Side-chain swaps in a nanobody modelled against an ArsR family regulator

The target was an ArsR family transcriptional regulator from Cohaesibacter marisflavi.

Target sequence: MFAALSSPVRLRILLWLLEPRAHFPEQQDGDLVDDGVCVGFITEKIGLTQPTVSAHMKKLAEAELVTSKRIGNWIFYRPQRKKLKILGNWLLCAADNSSVENSTK

Starting nanobody, numbered sequentially along the chain: QVQLVESGGGLVQPGGSLRLSCAASGFTFSKTEMNWYRQVPGQGLEWVTSIFASGIILYADSVKGRFTVSRDNPKSTVSLQMNSLKPEDTGVYYCMADLGSQGGGKHWGQGTQVTVSS

In silico complex, binder last:
């Protein structure tokens, strides 16, 4: 998980996927939120080669930060929001060096 | 009419500092991802940093620790403080606004030249 997040490229892609309507045009083949963002739009937006983007997406998927879905001939990526919430809560708890705080916010 | 105007470029010695500014108009600045890119001589555009509407900031590894991006939403400006400059930082620096699906995608400024040379 942390190795996947060590790349600014992967972090940038992940942040876009978390607010996909703010960053990508509407898709013909799937909904940006419900189905995810097609790899073609991710490739165009980041400006890297498709093999490079596919390698980054594979690392994010292996870390369970995104899931993939095939619709027709296209691959769509969604962020794993529950996994990200679990990571965020863990970091907050770890930063609390005593039992003084809890993660109520 | 979306408009982005960069300023603050110049010639500086290695180890020096510059502060770039980008004045924005024609869109809802406070809700917009703002970015800095640079055109390195002989190469394509290189992403430098992003500052998201949420306040989350990302840096390319090559500038992390040396550059600091900030935004001023009331003034619709984004700034890039560049410290410990190196010759490889030489290039034309562009401000880019990511307006997404509802705003016509990426909008670019005209660029400002930064030259780091002894």
């Amino acid at each position: 998980m942390f190795a996947a997040l060590s790349s600014p490229v992967r972090l940038r892609i992940l942040l876009w996927l978390l607010e996909p309507r703010a960053h990508f045009p509407e898709q013909q083949d799937g909904d940006l939120v419900d189905d995810g963002v097609c790899v073609g739009f991710i490739t165009e937006k980041i400006g890297l080669t498709q093999p490079t983007v596919s390698a980054h997406m594979k690392k994010l998927a292996e870390a369970e930060l995104v899931t993939s879905k095939r619709i027709g001939n296209w691959i769509f990526y969604r962020p794993q929001r529950k996994k990200l919430k679990i990571l965020g809560n863990w970091l907050l708890c770890a930063a609390d060096n005593s039992s003084v705080e809890n993660s109520t916010k | 009419q979306v408009q982005l105007v960069e300023s603050g470029g110049g010639l500086v010695q290695p180890g020096g500092s510059l502060r770039l500014s980008c004045a924005a108009s024609g869109f809802t600045f406070s809700k917009t991802e703002m970015n800095w890119y640079r055109q390195v001589p002989g190469q394509g555009l290189e992403w430098v940093t992003s500052i998201f509407a949420s306040g989350i900031i990302l840096y390319a590894d090559s500038v992390k620790g040396r550059f600091t991006v900030s935004r001023d939403n009331p003034k619709s400006t984004v700034s890039l403080q560049m410290n410990s400059l190196k010759p490889e930082d030489t290039g034309v620096y562009y401000c880019m606004a990511d307006l997404g699906s509802q705003g016509g995608g990426k909008h670019w400024g005209q660029g400002t030249q930064v030259t780091v040379s002894s």

All structures and outcomes below were computed rather than measured, and real binding may differ.

The first mutant carried K106W in the binder's CDR3, and its predicted affinity rose relative to the starting design. K106 had lain against target K45 and hydrogen-bonded to its backbone. W106 bonded instead to the backbone of target H23 and spread across F24, P25, F41, E44 and K45. A broad ring probably suited this partly aromatic patch better than a positive charge beside another lysine. The mutant became the working design, the best so far and the basis for further swaps.

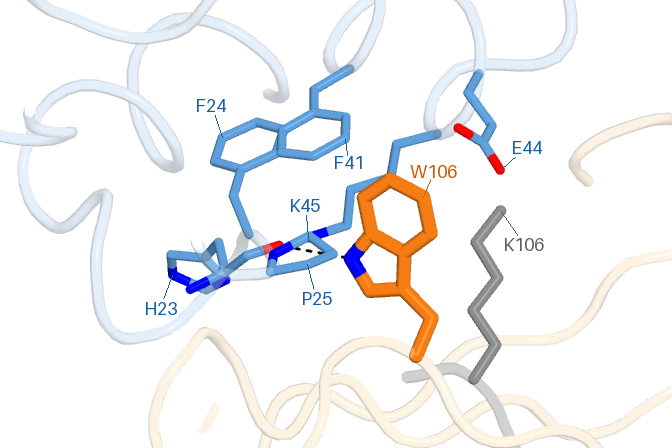
K106W beside target H23, F24, P25, F41, E44 and K45, with the old side chain gray, the new one orange and target residues blue. Only one of the repeated predictions is pictured each time, with dashes for its possible hydrogen bonds; only those that persist from model to model count as bonds in the text.

Against the working design, S50D/F52M/G100Y was predicted to win on binding. In CDR2, D50 replaced a hydrogen bond to target R12 with a salt bridge, while binder E33 lost its own bridge to that arginine. M52 kept the phenylalanine's contacts with target L15 and H23, but not W16. In CDR3, where glycine had only grazed the surface, Y100 rested on target F24, P25, E44 and K45 and hydrogen-bonded to E44. The swaps were carried forward together, with their separate contributions unresolved.

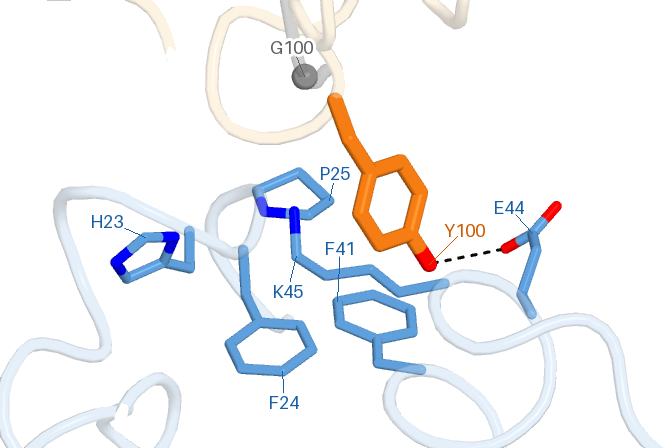
G100Y near target F24, P25, E44 and K45, with the old binder laid onto the new pose.

Judged against the updated working design, the Y100N mutant had a looser predicted hold. Asparagine still touched target F24 and P25 and bonded to the H23 backbone, but the tyrosine's contacts with E44 and K45 were gone. The shorter side chain apparently could not span the patch, and Y100 was kept.

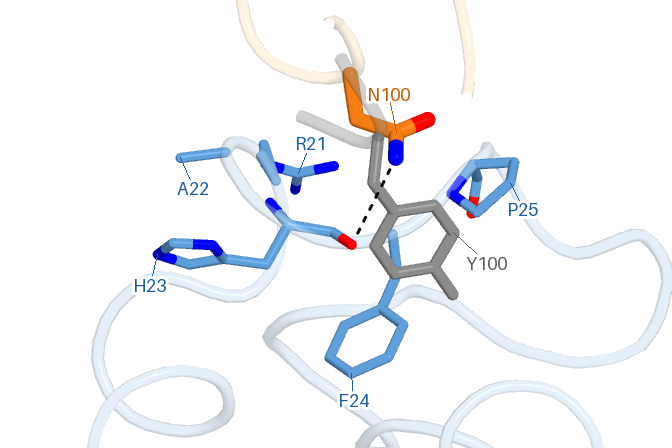
Y100N near target H23, F24 and P25, with the old binder laid onto the new pose.

Modelled engagement of the target by the D98A mutant waned sharply. D98, in CDR3, had formed a salt bridge with target K45, which a methyl group cannot do. The mutant could not be placed reliably on the target, so the missing charge pair was only an inferred cause.

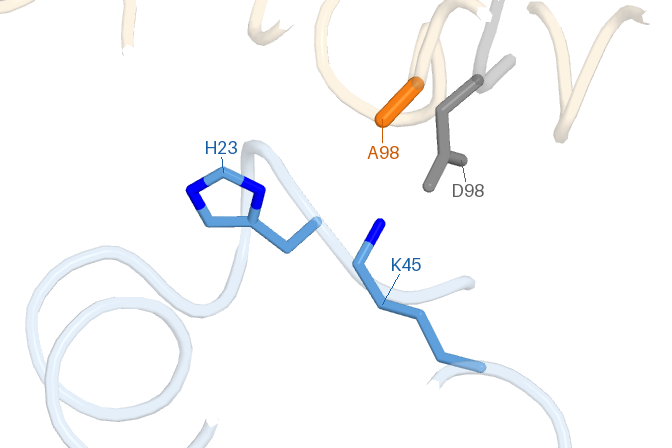
D98A with target H23 and K45.

With Y100K, the predicted association deteriorated greatly, and no dependable complex emerged. Lysine might in principle have paired with target E44, but it lacked the flat ring that had covered F24 and P25, and it would have brought a positive charge close to target K45.

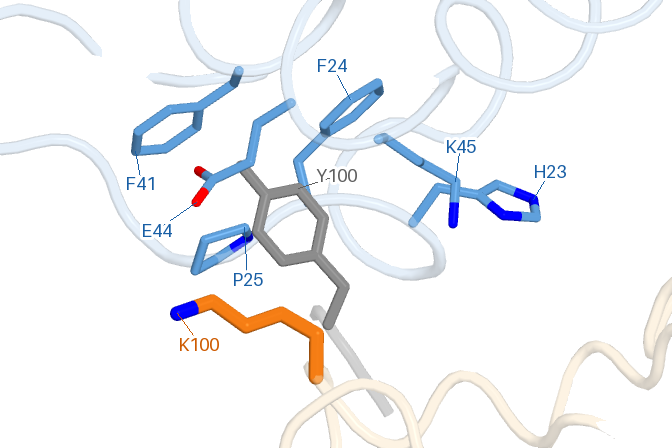
Y100K near target F24, P25, E44 and K45, with the mutant laid onto the earlier design's pose.

The next swap, E33N in CDR1, lowered predicted affinity substantially. E33 had hydrogen-bonded to target W16 and H23 and formed a salt bridge with K45. The shorter, neutral asparagine merely leaned on H23, the binder shifted, and its Y100 lost the bond to target E44. New hydrogen bonds from binder Y37 and D98 did not compensate, suggesting that the glutamate's reach and charge helped set the pose.

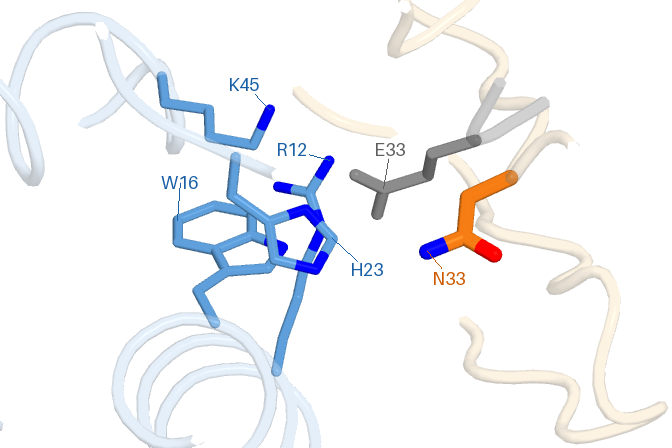
E33N with target R12, W16, H23 and K45.

Against the working design, L58V in CDR2 was predicted to win by a wide margin. Leucine had contacted L11, R12 and L15 on a target helix. Valine kept L11 and R12 and exchanged L15 for P8, while binder M52 gained contact with target W16. The compact, branched side chain may have let CDR2 settle better against the helix, although these modest changes did not fully explain the size of the gain. V58 joined the working design.

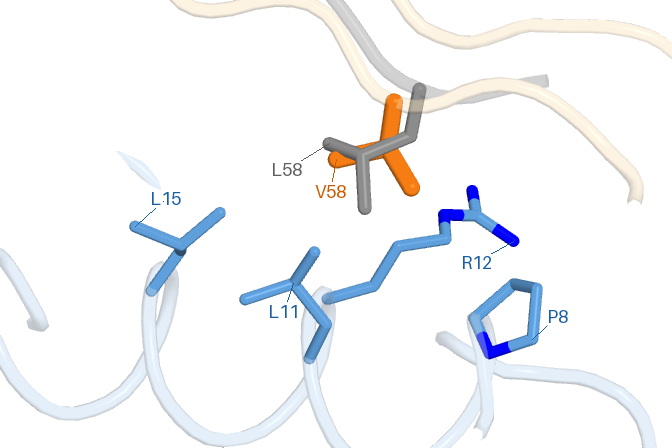
L58V with target P8, L11, R12 and L15.

Compared with this new working design, the E33W/Y59R/S101K mutant had a far looser modelled hold. W33 lay against target L15, W16 and H23 but made none of the glutamate's polar bonds. Binder position 59 only brushed target P8 before and after. In CDR3, K101 formed a salt bridge with target E19 but gave up the serine's bond to the A22 backbone. The pose moved, and binder M52 and I56 lost nonpolar contacts. No single swap could be blamed, though the result echoed E33N.

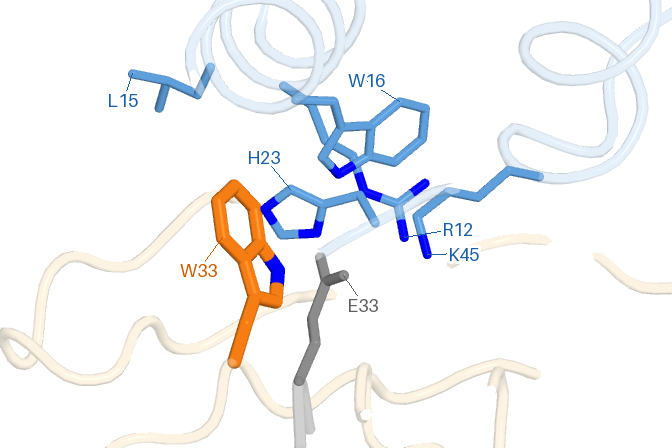
E33W with target R12, L15, W16, H23 and K45.

Predicted engagement by the D50S/V58F/S101Y mutant fell steeply, and no trustworthy pose was found. The swaps removed the charge facing target R12, put a large ring where valine had fitted against P8 and L11, and enlarged the serine beside A22. Lost charge pairing and crowding were both plausible, but could not be separated.

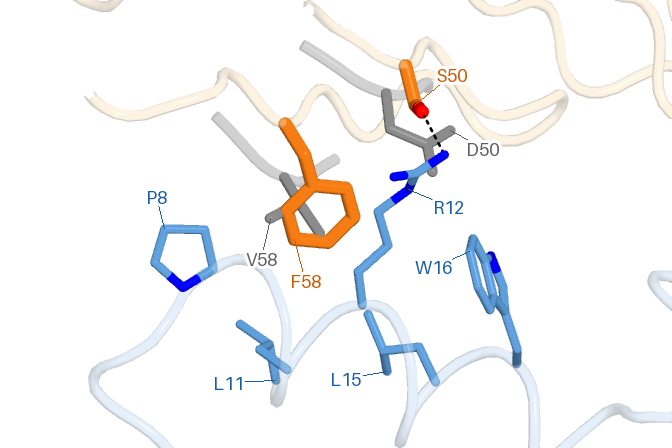
V58F and D50S with target P8, L11, R12, L15 and W16.

With Y100A, the association was predicted to weaken greatly. The complex was too uncertain for contacts to be assigned. Alanine offered neither the ring that had rested on target F24 and P25 nor the hydroxyl available to E44, which presumably left CDR3 poorly supported.

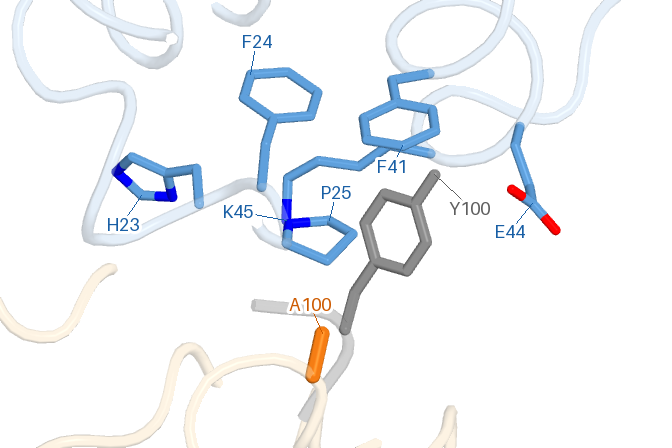
Y100A near target F24, P25, E44 and K45, with the mutant laid onto the earlier design's pose.

For S101R, computed affinity was much lower than for the working design. Serine had bonded to the backbone of target A22 while touching H23 and F24. Arginine kept those two neighbours and still touched A22, but bonded to the R21 backbone instead, and binder M52 lost contact with target H23. A long cation near target R21 may have been unfavorable, but the contacts alone did not account for so large a drop.

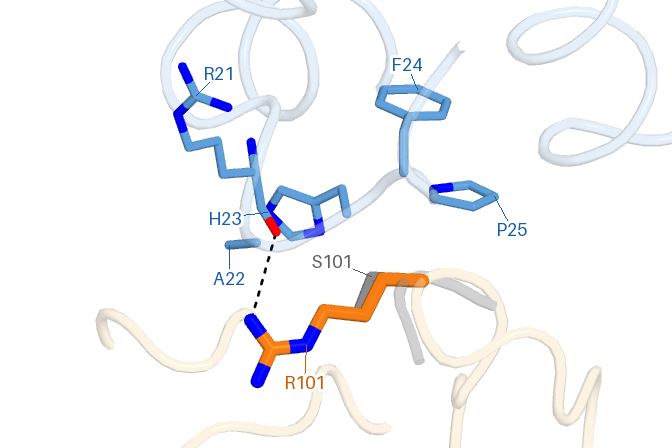
S101R with target R21, A22, H23, F24 and P25.

Against the working design, Y100G was expected to lose heavily on binding. Restoring the starting glycine left only glancing contact with target residues R21 to F24. The binder shifted, its W47 parted from target P8, and its M52 from W16 and H23. This single reversion suggested that the tyrosine steadied parts of the interface well beyond its own patch.

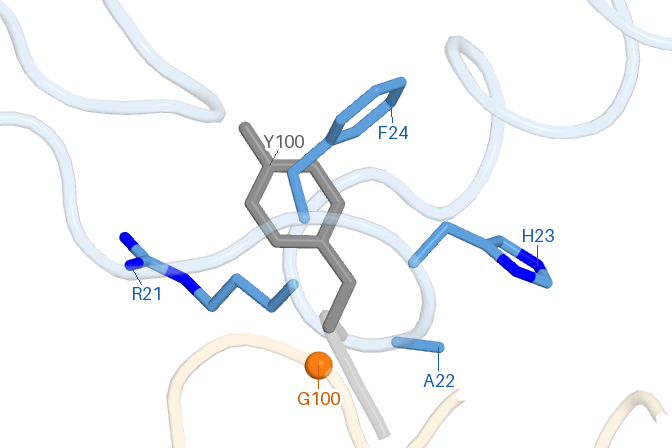
Y100G near target R21, A22, H23 and F24, with the old binder laid onto the new pose.

The predicted hold of the E33P mutant was far looser than that of the working design, with no credible arrangement of the complex. Proline could not reproduce the glutamate's bonds to target W16, H23 and K45, and its constrained backbone may also have distorted CDR1.

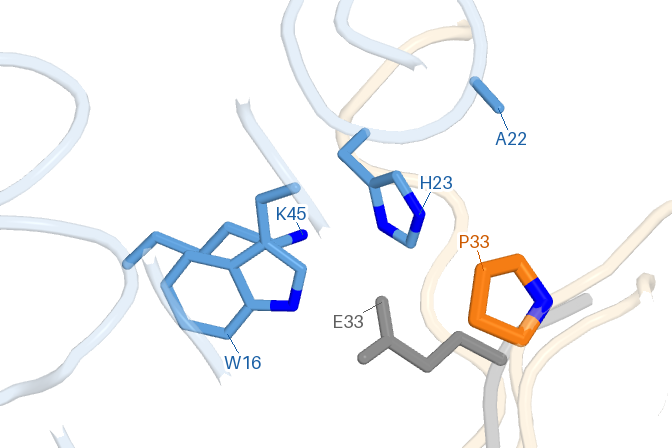
E33P with target W16, A22, H23 and K45.

Modelled engagement by the D98T mutant diminished markedly. Threonine touched target H23 and still reached K45, but through a neutral hydrogen bond in place of the salt bridge. Binder Y100 also lost hold of target E44. Taken with D98A, this implied that the position needed a negative charge, and that polarity alone was insufficient.

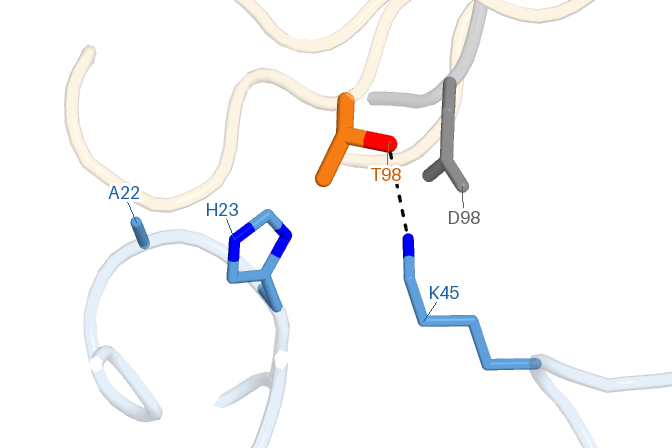
D98T with target A22, H23 and K45.

With S54L/Y100T/S101G, the computed association deteriorated severely. In CDR2, S54 had only skimmed target E19, and leucine found no lasting partner. T100 touched target H23, F24 and P25 but not E44 or K45, while G101 bonded to target A22 through its own backbone. Binder M52 lost target W16 and H23. Removal of the tyrosine was a likely contributor, given the single swaps there, but was not isolated.

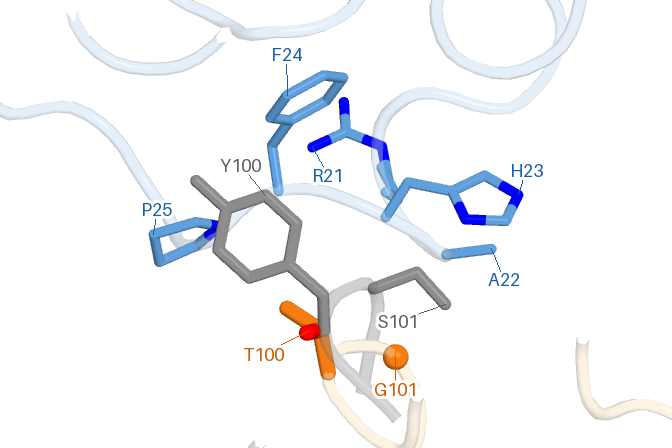
Y100T and S101G near target A22, H23, F24 and P25, with the old binder laid onto the new pose.

The conservative swap S54T greatly reduced predicted affinity and left the binder without a well-defined pose. Because serine had made only marginal contact with target E19, the contacts did not explain this. A branched side chain might have disturbed the CDR2 turn, but that remained conjecture.

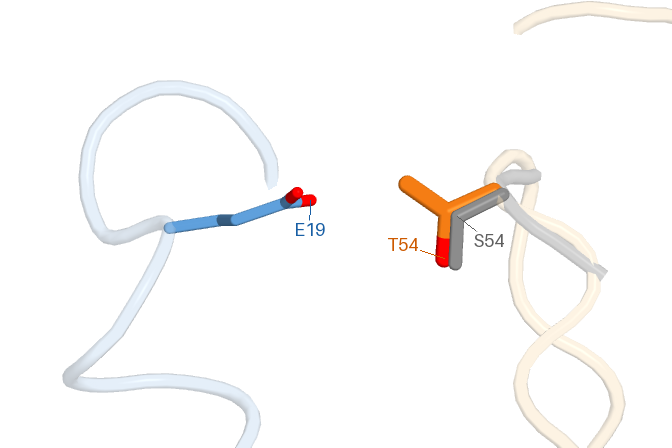
S54T near target E19, with the mutant laid onto the earlier design's pose.

Against the working design, S101P was predicted to lose badly, and its placement was unresolved. Proline has neither a hydroxyl nor a backbone NH to donate to target A22, and it may have bent CDR3 away from H23 and F24.

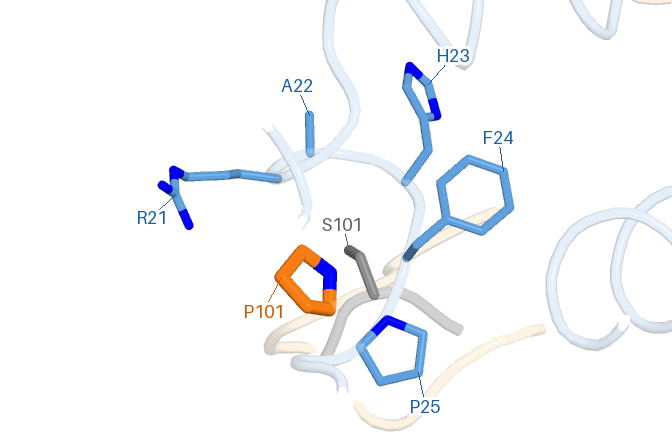
S101P with target R21, A22, H23, F24 and P25.

Judged against the working design, the D50G/S54G/Y100F mutant had a much looser predicted hold. Neither glycine made stable contact with the target, so the salt bridge to R12 was lost. F100 covered target F24, P25, F41, E44 and K45 but had no hydroxyl to bond to E44. Binder N35 also lost its bond to target R12, and binder E33 its bridge to K45. Preserved aromatic packing was thus not enough in this combination, although phenylalanine was never tested alone.

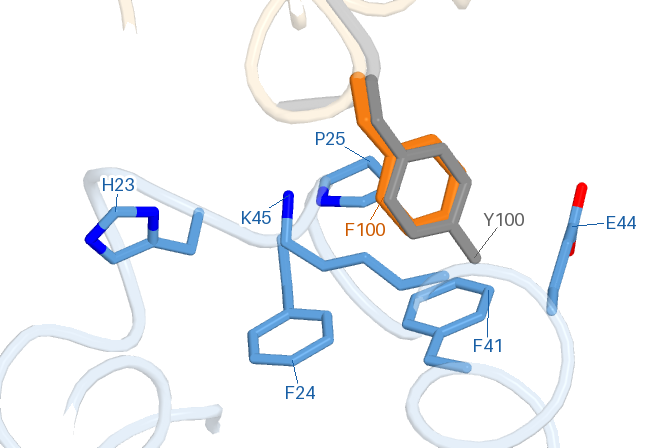
Y100F with target H23, F24, P25, F41, E44 and K45.

The best design overall was S50D/F52M/L58V/G100Y/K106W, which had a confidently modelled interface and was predicted to bind far better than the starting nanobody.

Final sequence: QVQLVESGGGLVQPGGSLRLSCAASGFTFSKTEMNWYRQVPGQGLEWVTDIMASGIIVYADSVKGRFTVSRDNPKSTVSLQMNSLKPEDTGVYYCMADLYSQGGGWHWGQGTQVTVSS

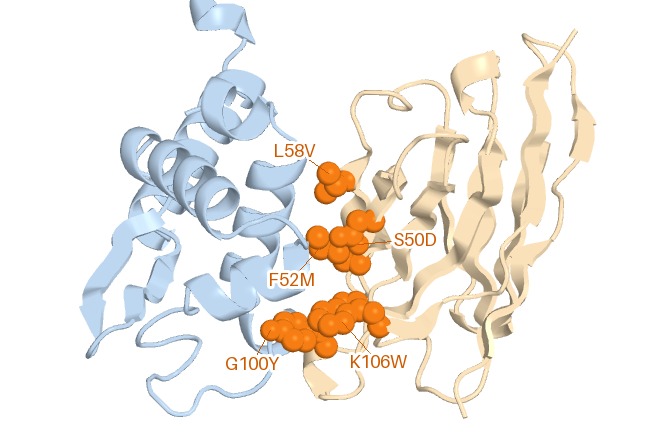
The whole final complex, with the target pale blue, the binder pale orange and side chains that differ from the start shown as orange spheres.

For this target, the predictions favored acidic side chains facing R12 and K45, surrounded by closely fitting nonpolar groups. Binder E33 and D98 both paired with target K45, and E33 also bonded to W16 and H23. Binder D50, supported by N35, engaged target R12, although its benefit was never isolated. Along the target helix from P8 to W16, binder W47, M52, I56 and V58 supplied the packing, with framework D61 also touching P8. At binder position 58, valine was strongly preferred to leucine.

In CDR3, the predictions favored tyrosine at position 100, with a ring for target F24 and P25 and a hydroxyl for E44. They also favored a small serine at 101 beside the target A22 backbone, and tryptophan over lysine at 106, although W106 retained only its contact with target E44 in the final model. They argued against neutral replacements for binder E33 or D98, small or positively charged residues at 100, and arginine or proline at 101. Binder S54 also appeared best left alone, despite its minimal contact with the target.